# Substitutions in a minibinder against a Streptomyces pierisin-like protein

The surface covered by the binder was a patchwork of short helices and loops, rich in aspartate and glutamate and broken up by tyrosines and arginines. It belonged to a pierisin-like domain-containing protein from Streptomyces, of which the sequence here may be a single domain. Every structure and outcome below was computed, and no affinity was measured.

Target sequence: MSEIKGEDSHSSTEHTYEGADGPPSWQIDETGEPAEPSETDAARGPYEGGDGASDEGEPEEPPEPDRLAVATDRDVDLSRLGVDVVWREGREPLYRSDNREPAEVFANGFEARDLSNTDLREYVREDDPSAFVSTSYREDIGDDFGGKYTYEIDAPGGIDVNKTLGDHPLSYEEEVAFPGGVRGEYIKSAAPYDYRTSELGESVPNPHYIPEGERVRDN

Starting binder, 86 residues: DDDDDEDEAAVEALQQILRFTPPEDRDLFEEQFAKFFPGLSPEDVIRRLRSGGPADAALRRRYRFRLRRWRRQFRQAYKARLRARR

Predicted starting complex, target first:
């Protein structure tokens, strides 16, 4: 009966849902059961046995985590974020609804649409192209975006949007925003999504995915 | 038991939108909601999703489907209004 209204106003040039063309600009996180990665596995803080100290300085404080560690493109100026962001510290599964085929996404990852636009608040509110790729804690996020696939992401970091921006009308999307995108080795799988039934089909594993414990440190 | 979880997730999303829509945008919420649920308040929809037995499961599923479509339309309309303000 939805078509009866005929209010599918195509004349509005806003980012109405024209069928999730290109990467969706907004995703919601998952409220399901917590994943149980080891706390030490999720941390990229300095490890004690490291001899990577370059000079004999006095490292009084641990180095900041590399906030672009998973980024497809690191050409993002984080100093221009404009707000005090709250970085996600956990390793819970994250999800993204997207229309692109798994072979393309697994090979290329998720790329940001405009690396120079680091205005998180406007991105979250207005959907302009930005440096961010949206993910969600919610496995059922496809219900809100209708992408052909729901991708599962196993990556550290990202900006916790609700904790950063506070409560807002779209807080139910439970978004985690990744500056610079998410490389394919952090994308675990893709599941076909059926909007009519709200069901996910059988997952397709990503052959390029590298689980946290198998990453090779290139130092 | 999956239907009960889905009903409650739909209620929770609706309640968050109700709670966090700023006063200046509540007219948009109400206008968009009435298109999908004519004659019903959000509280009426919540009550219907939370009540009824197995015989009403198909009705509750239809309400969940309408809520998903309403949420997508409201999201787009709300963002368009925000853009018009800048």
């Amino acid at each position: 009966m939805s078509e009866i209204k005929g209010e599918d106003s195509h004349s509005s040039t806003e980012h109405t849902y024209e069928g999730a063309d290109g990467p969706p600009s907004w995703q919601i996180d998952e409220t399901g059961e917590p994943a149980e990665p080891s706390e030490t596995d999720a941390a990229r803080g300095p490890y004690e046995g490291g001899d990577g100290a370059s000079d004999e300085g006095e490292p009084e404080e641990p180095p900041e985590p590399d906030r672009l560690a998973v980024a497809t493109d690191r050409d993002v100026d984080l100093s221009r974020l404009g707000v005090d962001v709250v970085w996600r510290e956990g390793r819970e599964p994250l999800y993204r609804s997207d229309n692109r085929e798994p072979a393309e996404v697994f090979a290329n990852g998720f790329e940001a649409r405009d690396l120079s636009n680091t205005d998180l608040r406007e991105y979250v509110r207005e959907d302009d192209p930005s440096a961010f790729v949206s993910t969600s804690y919610r496995e059922d996020i496809g219900d809100d975006f209708g992408g052909k696939y729901t991708y599962e992401i196993d990556a550290p970091g990202g900006i916790d949007v609700n904790k950063t921006l506070g409560d807002h009308p779209l807080s139910y999307e439970e978004e985690v925003a990744f500056p610079g995108g998410v490389r394919g080795e952090y994308i675990k799988s893709a599941a076909p999504y059926d909007y009519r039934t709200s069901e996910l089909g059988e997952s397709v594993p990503n052959p390029h995915y590298i689980p946290e414990g198998e990453r090779v440190r290139d130092n | 038991d999956d239907d009960d979880d889905e009903d409650e997730a739909a209620v929770e999303a609706l309640q968050q939108i109700l709670r966090f829509t700023p006063p200046e945008d509540r007219d948009l919420f109400e206008e968009q909601f009435a298109k999908f649920f004519p004659g019903l308040s959000p509280e009426d929809v919540i009550r219907r999703l939370r009540s009824g037995g197995p015989a009403d499961a198909a009705l509750r599923r239809r309400y969940r489907f309408r809520l998903r479509r309403w949420r997508r339309q409201f999201r787009q309309a709300y963002k368009a209004r925000l853009r018009a303000r800048r």

The binder's fourth helix laid a row of basic side chains along the target, reaching from Tyr195 past Asp144 to the stretch between Glu122 and Asp128. Its first helix covered target Asp167, His168 and Tyr172. Each candidate carried one substitution and was compared with the baseline, the best design up to that point.

## Gln76Arg

Gln76Arg left computed binding about the same, and the starting design remained the baseline. The glutamine, in the binder's fourth helix, had no lasting contact with the target. The binder moved, but the longer arginine only grazed target His15 and found no acidic partner.

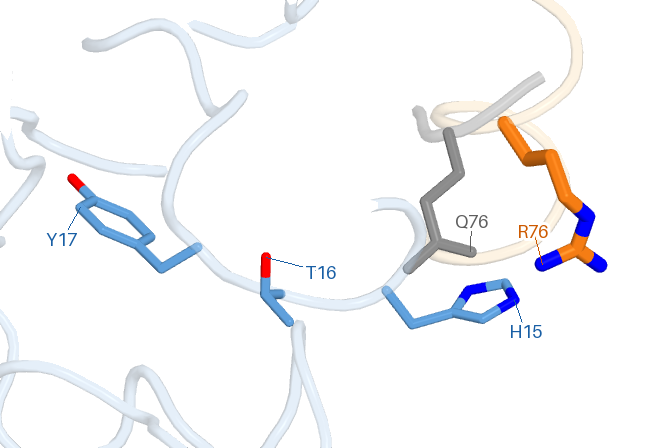
Gln76Arg near target His15, Thr16 and Tyr17, with the old side chain gray, the new one orange and target residues blue. These views use one predicted model apiece and draw its polar contacts as dashes; the description keeps to bonds found in a majority of the models.

## Leu82Asn

With Leu82Asn, computed binding went up sharply, and this candidate became the baseline. Near the end of the fourth helix, leucine had simply rested against target Arg125. Asparagine kept that contact and added hydrogen bonds to the arginine's backbone and side chain, which a hydrocarbon cannot offer.

As the binder resettled, its Tyr78 also hydrogen-bonded to target Arg125, its Arg68 formed a salt bridge with target Asp143, and its Phe74 met target Pro169. The gain probably reflected both the polar pairing and the new fit.

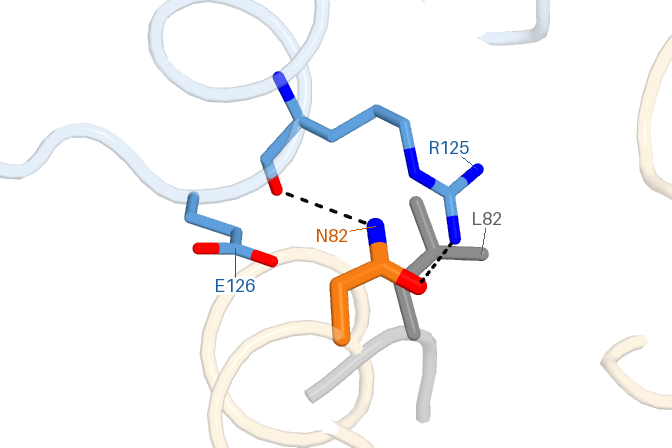
Leu82Asn beside target Arg125 and Glu126.

## Gln76Arg again

Repeated on the new baseline, Gln76Arg was computed to be neutral and was not kept. The binder shifted, but neither side chain held a contact with the target. Extra positive charge seemed of little use without a partner, even against an acidic protein.

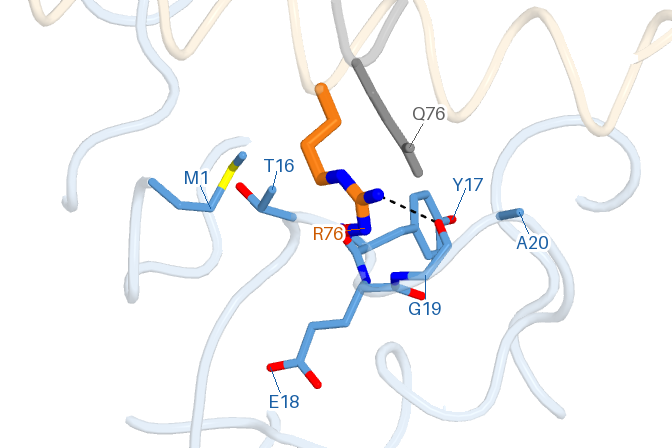
Gln76Arg with target Met1 and the stretch from Thr16 to Ala20.

## Phe65Val

Computed binding hardly changed with Phe65Val, so the baseline stood. The phenylalanine, in the fourth helix, had leaned against target Tyr195, whereas the short valine lost touch with the target as the binder moved. That aromatic contact was apparently dispensable.

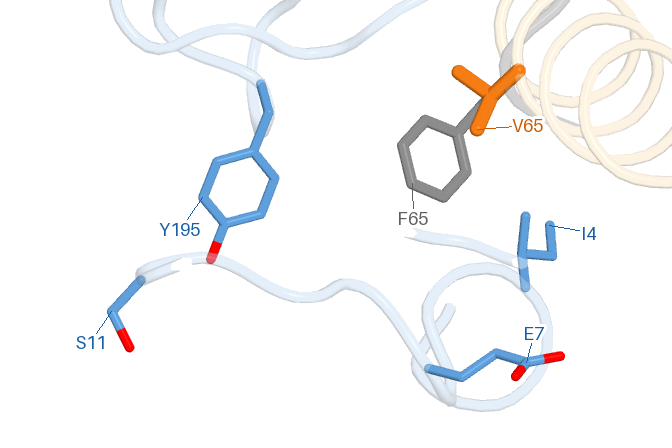
Phe65Val with target Ile4, Glu7, Ser11 and Tyr195.

## Arg66Trp

Arg66Trp was computed to be unfavorable and was dropped. Neither residue at this fourth-helix position engaged the target, so local contacts did not explain the decline. In the altered pose, binder Phe74 gained target Leu170, but binder Ala13, Gln16 and Ile17 all lost their hold on target Tyr172. The cost may have come from this loosening of the first helix.

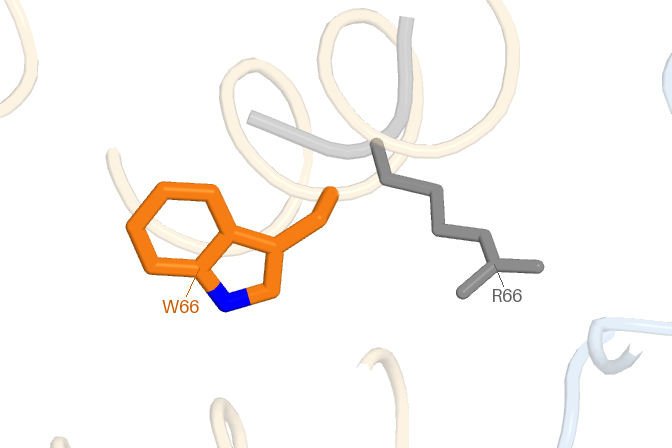
Arg66Trp, with the old binder laid onto the new pose and no target residue close enough to draw.

## Arg69Tyr

Arg69Tyr made no real difference to computed binding and was not carried forward. The arginine, in the fourth helix, had only brushed target Asp8 and Tyr195. Tyrosine settled against target Tyr17, and the repositioned binder's Arg72 hydrogen-bonded to the backbone of target Gly142. These new contacts brought no net benefit.

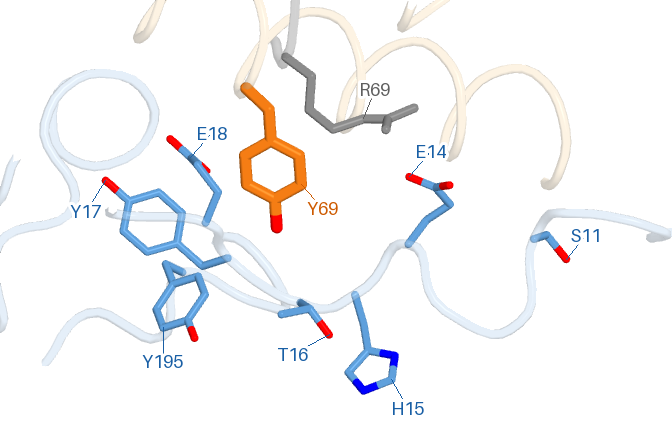
Arg69Tyr among target Ser11, Glu14 to Glu18, and Tyr195.

## Arg71Tyr

Computed binding went down steeply with Arg71Tyr, and the baseline was retained. From the fourth helix, arginine had formed a salt bridge with target Asp144 and lain against target Tyr172, despite the like charge of target Arg138 nearby. The uncharged tyrosine made only glancing contact with Asp144 and Tyr172.

In the changed pose, binder Arg68 paired with target Asp140 and Asp144, but it came close to Arg138 and lost its hydrogen bond to Ser198. Binder Phe74 also left target Pro169. Arginine's combination of charge and reach at position 71 was evidently hard to replace.

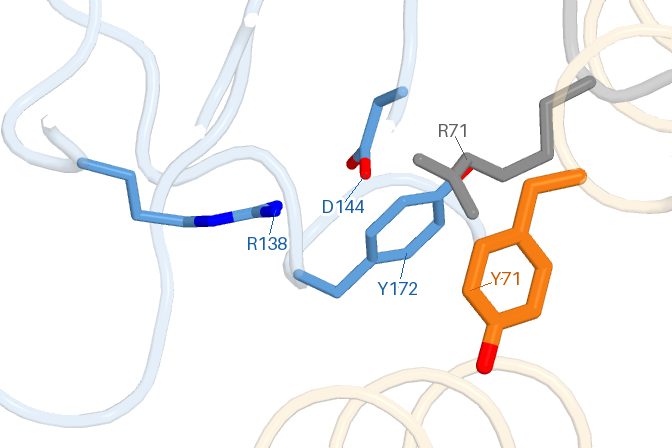
Arg71Tyr with target Arg138, Asp144 and Tyr172.

## Phe65Leu

Phe65Leu was computed to be roughly neutral, leaving the baseline in place. With some movement of the binder, the ring's contact with target Tyr195 gave way to a faint one between leucine and target Ser198. Like valine, leucine suggested that this position did not need an aromatic ring.

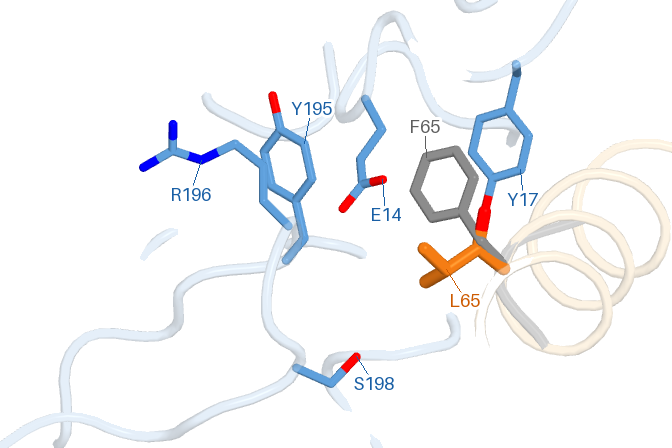
Phe65Leu near target Glu14, Tyr17, Tyr195, Arg196 and Ser198, with the old binder laid onto the new pose.

## Arg62Phe

After Arg62Phe, computed binding stayed about level, and the substitution was set aside. Both side chains at this fourth-helix position stayed clear of the target. The binder shifted and its Phe74 lost target Pro169, at no evident cost.

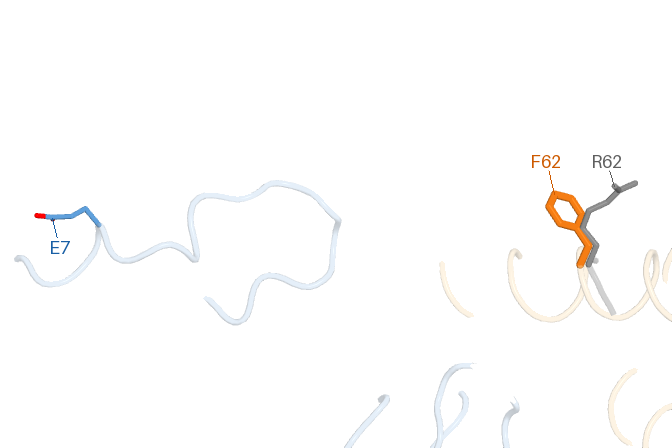
Arg62Phe with target Glu7.

## Arg83Ser

Arg83Ser was computed to be strongly unfavorable and was discarded. Near the end of the fourth helix, arginine had lain along target Glu126 and hydrogen-bonded to its backbone. Serine is probably too short to do the same. However, the candidate could not be placed reliably on the target, so its contacts were unknown and the loss of an anchor remained an inference.

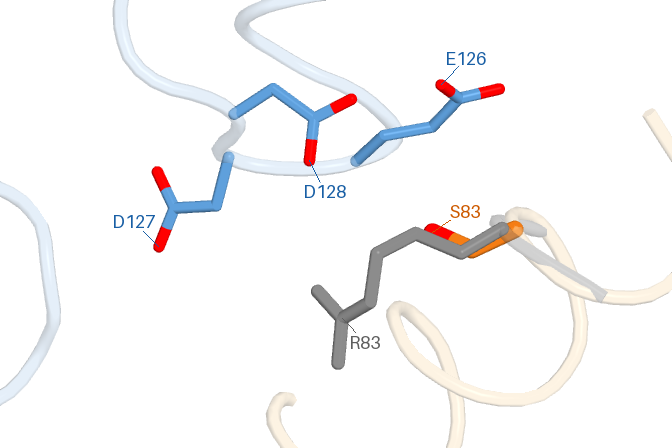
Arg83Ser laid onto the earlier design's pose, beside target Glu126, Asp127 and Asp128.

## Arg69Asp

Computed binding went up with Arg69Asp, making this candidate the baseline. Where arginine had skimmed target Asp8 and Tyr195, aspartate hydrogen-bonded to Tyr195. The binder adjusted, its Arg68 gaining a hydrogen bond to the same tyrosine and its Phe65 meeting target Thr197 and Ser198. Meanwhile, the salt bridges from binder Arg68 to target Asp143 and from binder Arg75 to target Asp127 were lost.

Tyrosine at position 69 had also removed the positive charge, without benefit. The likelier explanation was therefore that a short carboxylate suited the hydroxyl of target Tyr195.

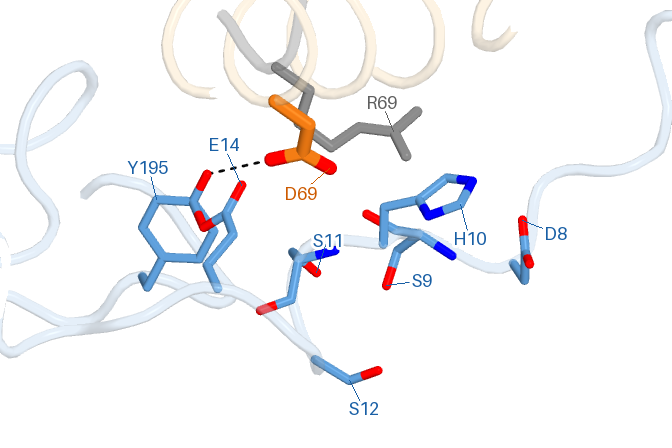
Arg69Asp with target Asp8 to Ser12, Glu14 and Tyr195.

## Phe36Ile

Phe36Ile had little effect on computed binding and was not adopted. This position lay in the binder's second helix, and although the complex rearranged, neither hydrophobic side chain settled against the target.

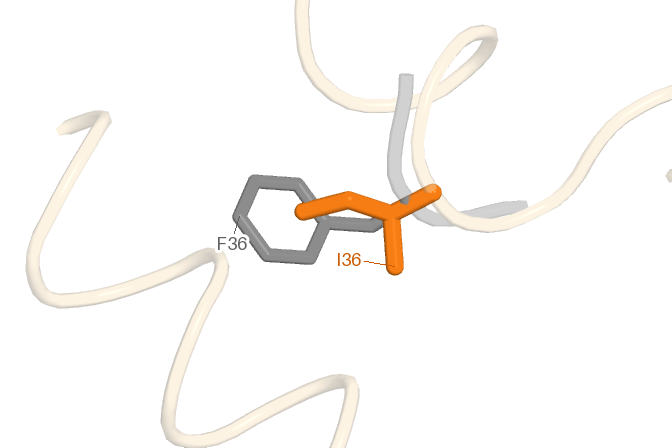
Phe36Ile, with the old binder laid onto the new pose and no target residue near enough to show.

## Pro38Val

Computed binding held steady with Pro38Val, and the baseline stayed. The proline, in a binder loop, had just reached target Ile4. Valine gave up that marginal contact, which seemed to have contributed little.

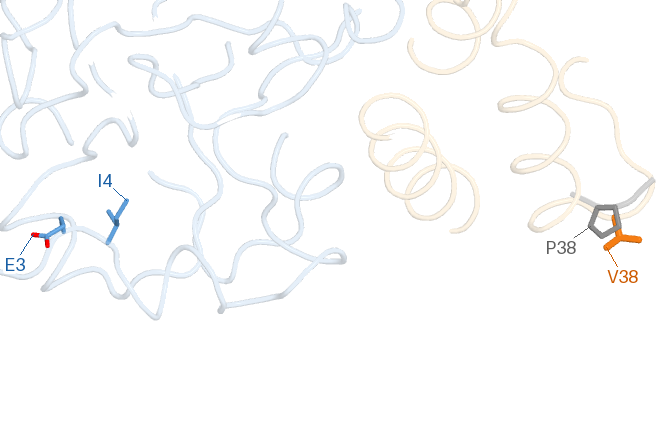
Pro38Val near target Glu3 and Ile4.

## Phe20Tyr

Phe20Tyr was computed to be neither favorable nor unfavorable and was left out. In the first helix, phenylalanine had covered target Asp167 and His168. In a shifted pose, tyrosine kept both, reached target Pro169 and hydrogen-bonded to Asp167. An exposed polar group must give up water to form such a bond, which may explain the lack of gain.

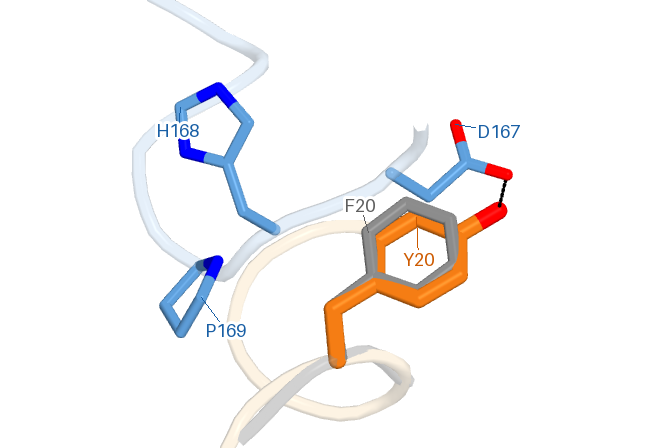
Phe20Tyr beside target Asp167, His168 and Pro169, with the old binder laid onto the new pose.

## Arg61Leu

With Arg61Leu, computed binding was essentially unchanged, as was the baseline. This fourth-helix arginine had hydrogen-bonded to the backbone of target Thr197. The binder moved and leucine found no partner, suggesting that the bond had been expendable.

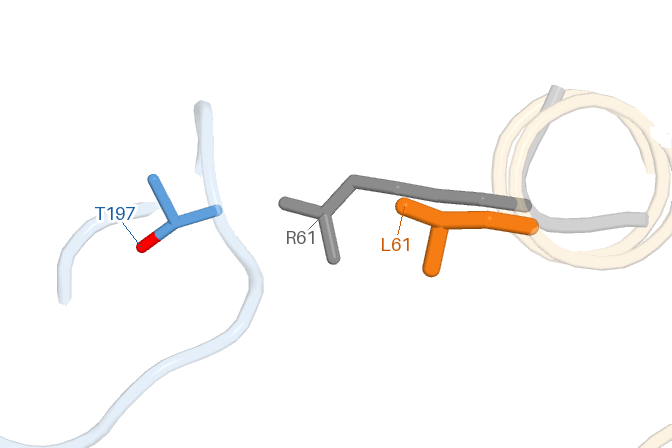
Arg61Leu near target Thr197.

## Pro38Gly

Pro38Gly left computed binding much where it was and was not kept. Glycine lost the slight contact with target Ile4, and the binder's position changed. As with valine, the loop appeared to manage without proline's rigidity.

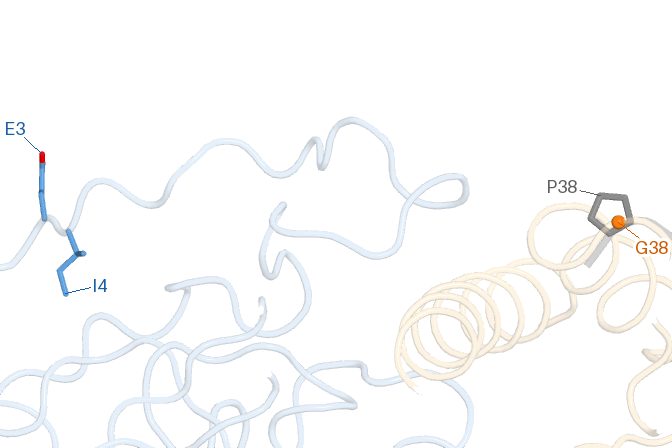
Pro38Gly near target Glu3 and Ile4.

## The final design

The best design overall carried Leu82Asn and Arg69Asp. Its computed binding was far above that of the starting binder, and its interface was predicted with confidence.

Final binder: DDDDDEDEAAVEALQQILRFTPPEDRDLFEEQFAKFFPGLSPEDVIRRLRSGGPADAALRRRYRFRLRDWRRQFRQAYKARNRARR

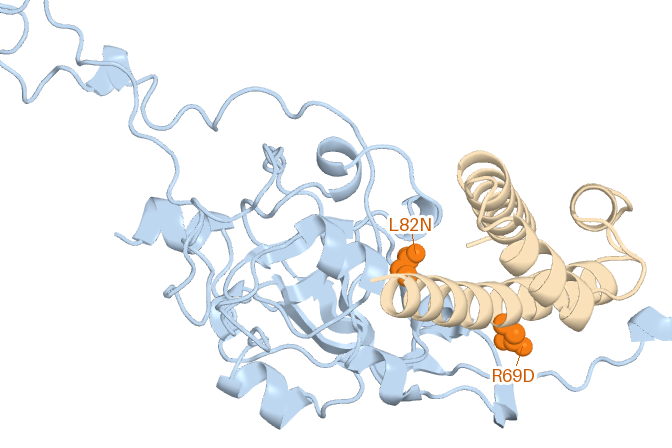
The final complex, with the target pale blue, the binder pale orange and the side chains of Asp69 and Asn82 as orange spheres.

## What the predictions favored

The predictions favored polar side chains matched to particular partners along the binder's fourth helix. These were asparagine at 82 for target Arg125, aspartate at 69 for target Tyr195, arginine at 71 for target Asp144 and Tyr172, and arginine at 83 for target Glu126. Binder Arg68, Arg72, Arg75, Tyr78, Lys79 and Arg86 filled out this face, though they were never substituted.

On the first helix, binder Ala13, Gln16 and Ile17 held target Tyr172, and either phenylalanine or tyrosine served at position 20. Binder positions 36, 38, 61, 62, 65 and 76 tolerated the replacements tried but gained nothing from them.

The predictions argued against trading binder Arg71 for tyrosine, shortening Arg83 to serine, or placing tryptophan at 66, which seemed to disturb the first helix from a distance. Despite the target's acidity, they favored well-placed hydrogen bonds and existing charged anchors over simply adding positive charge.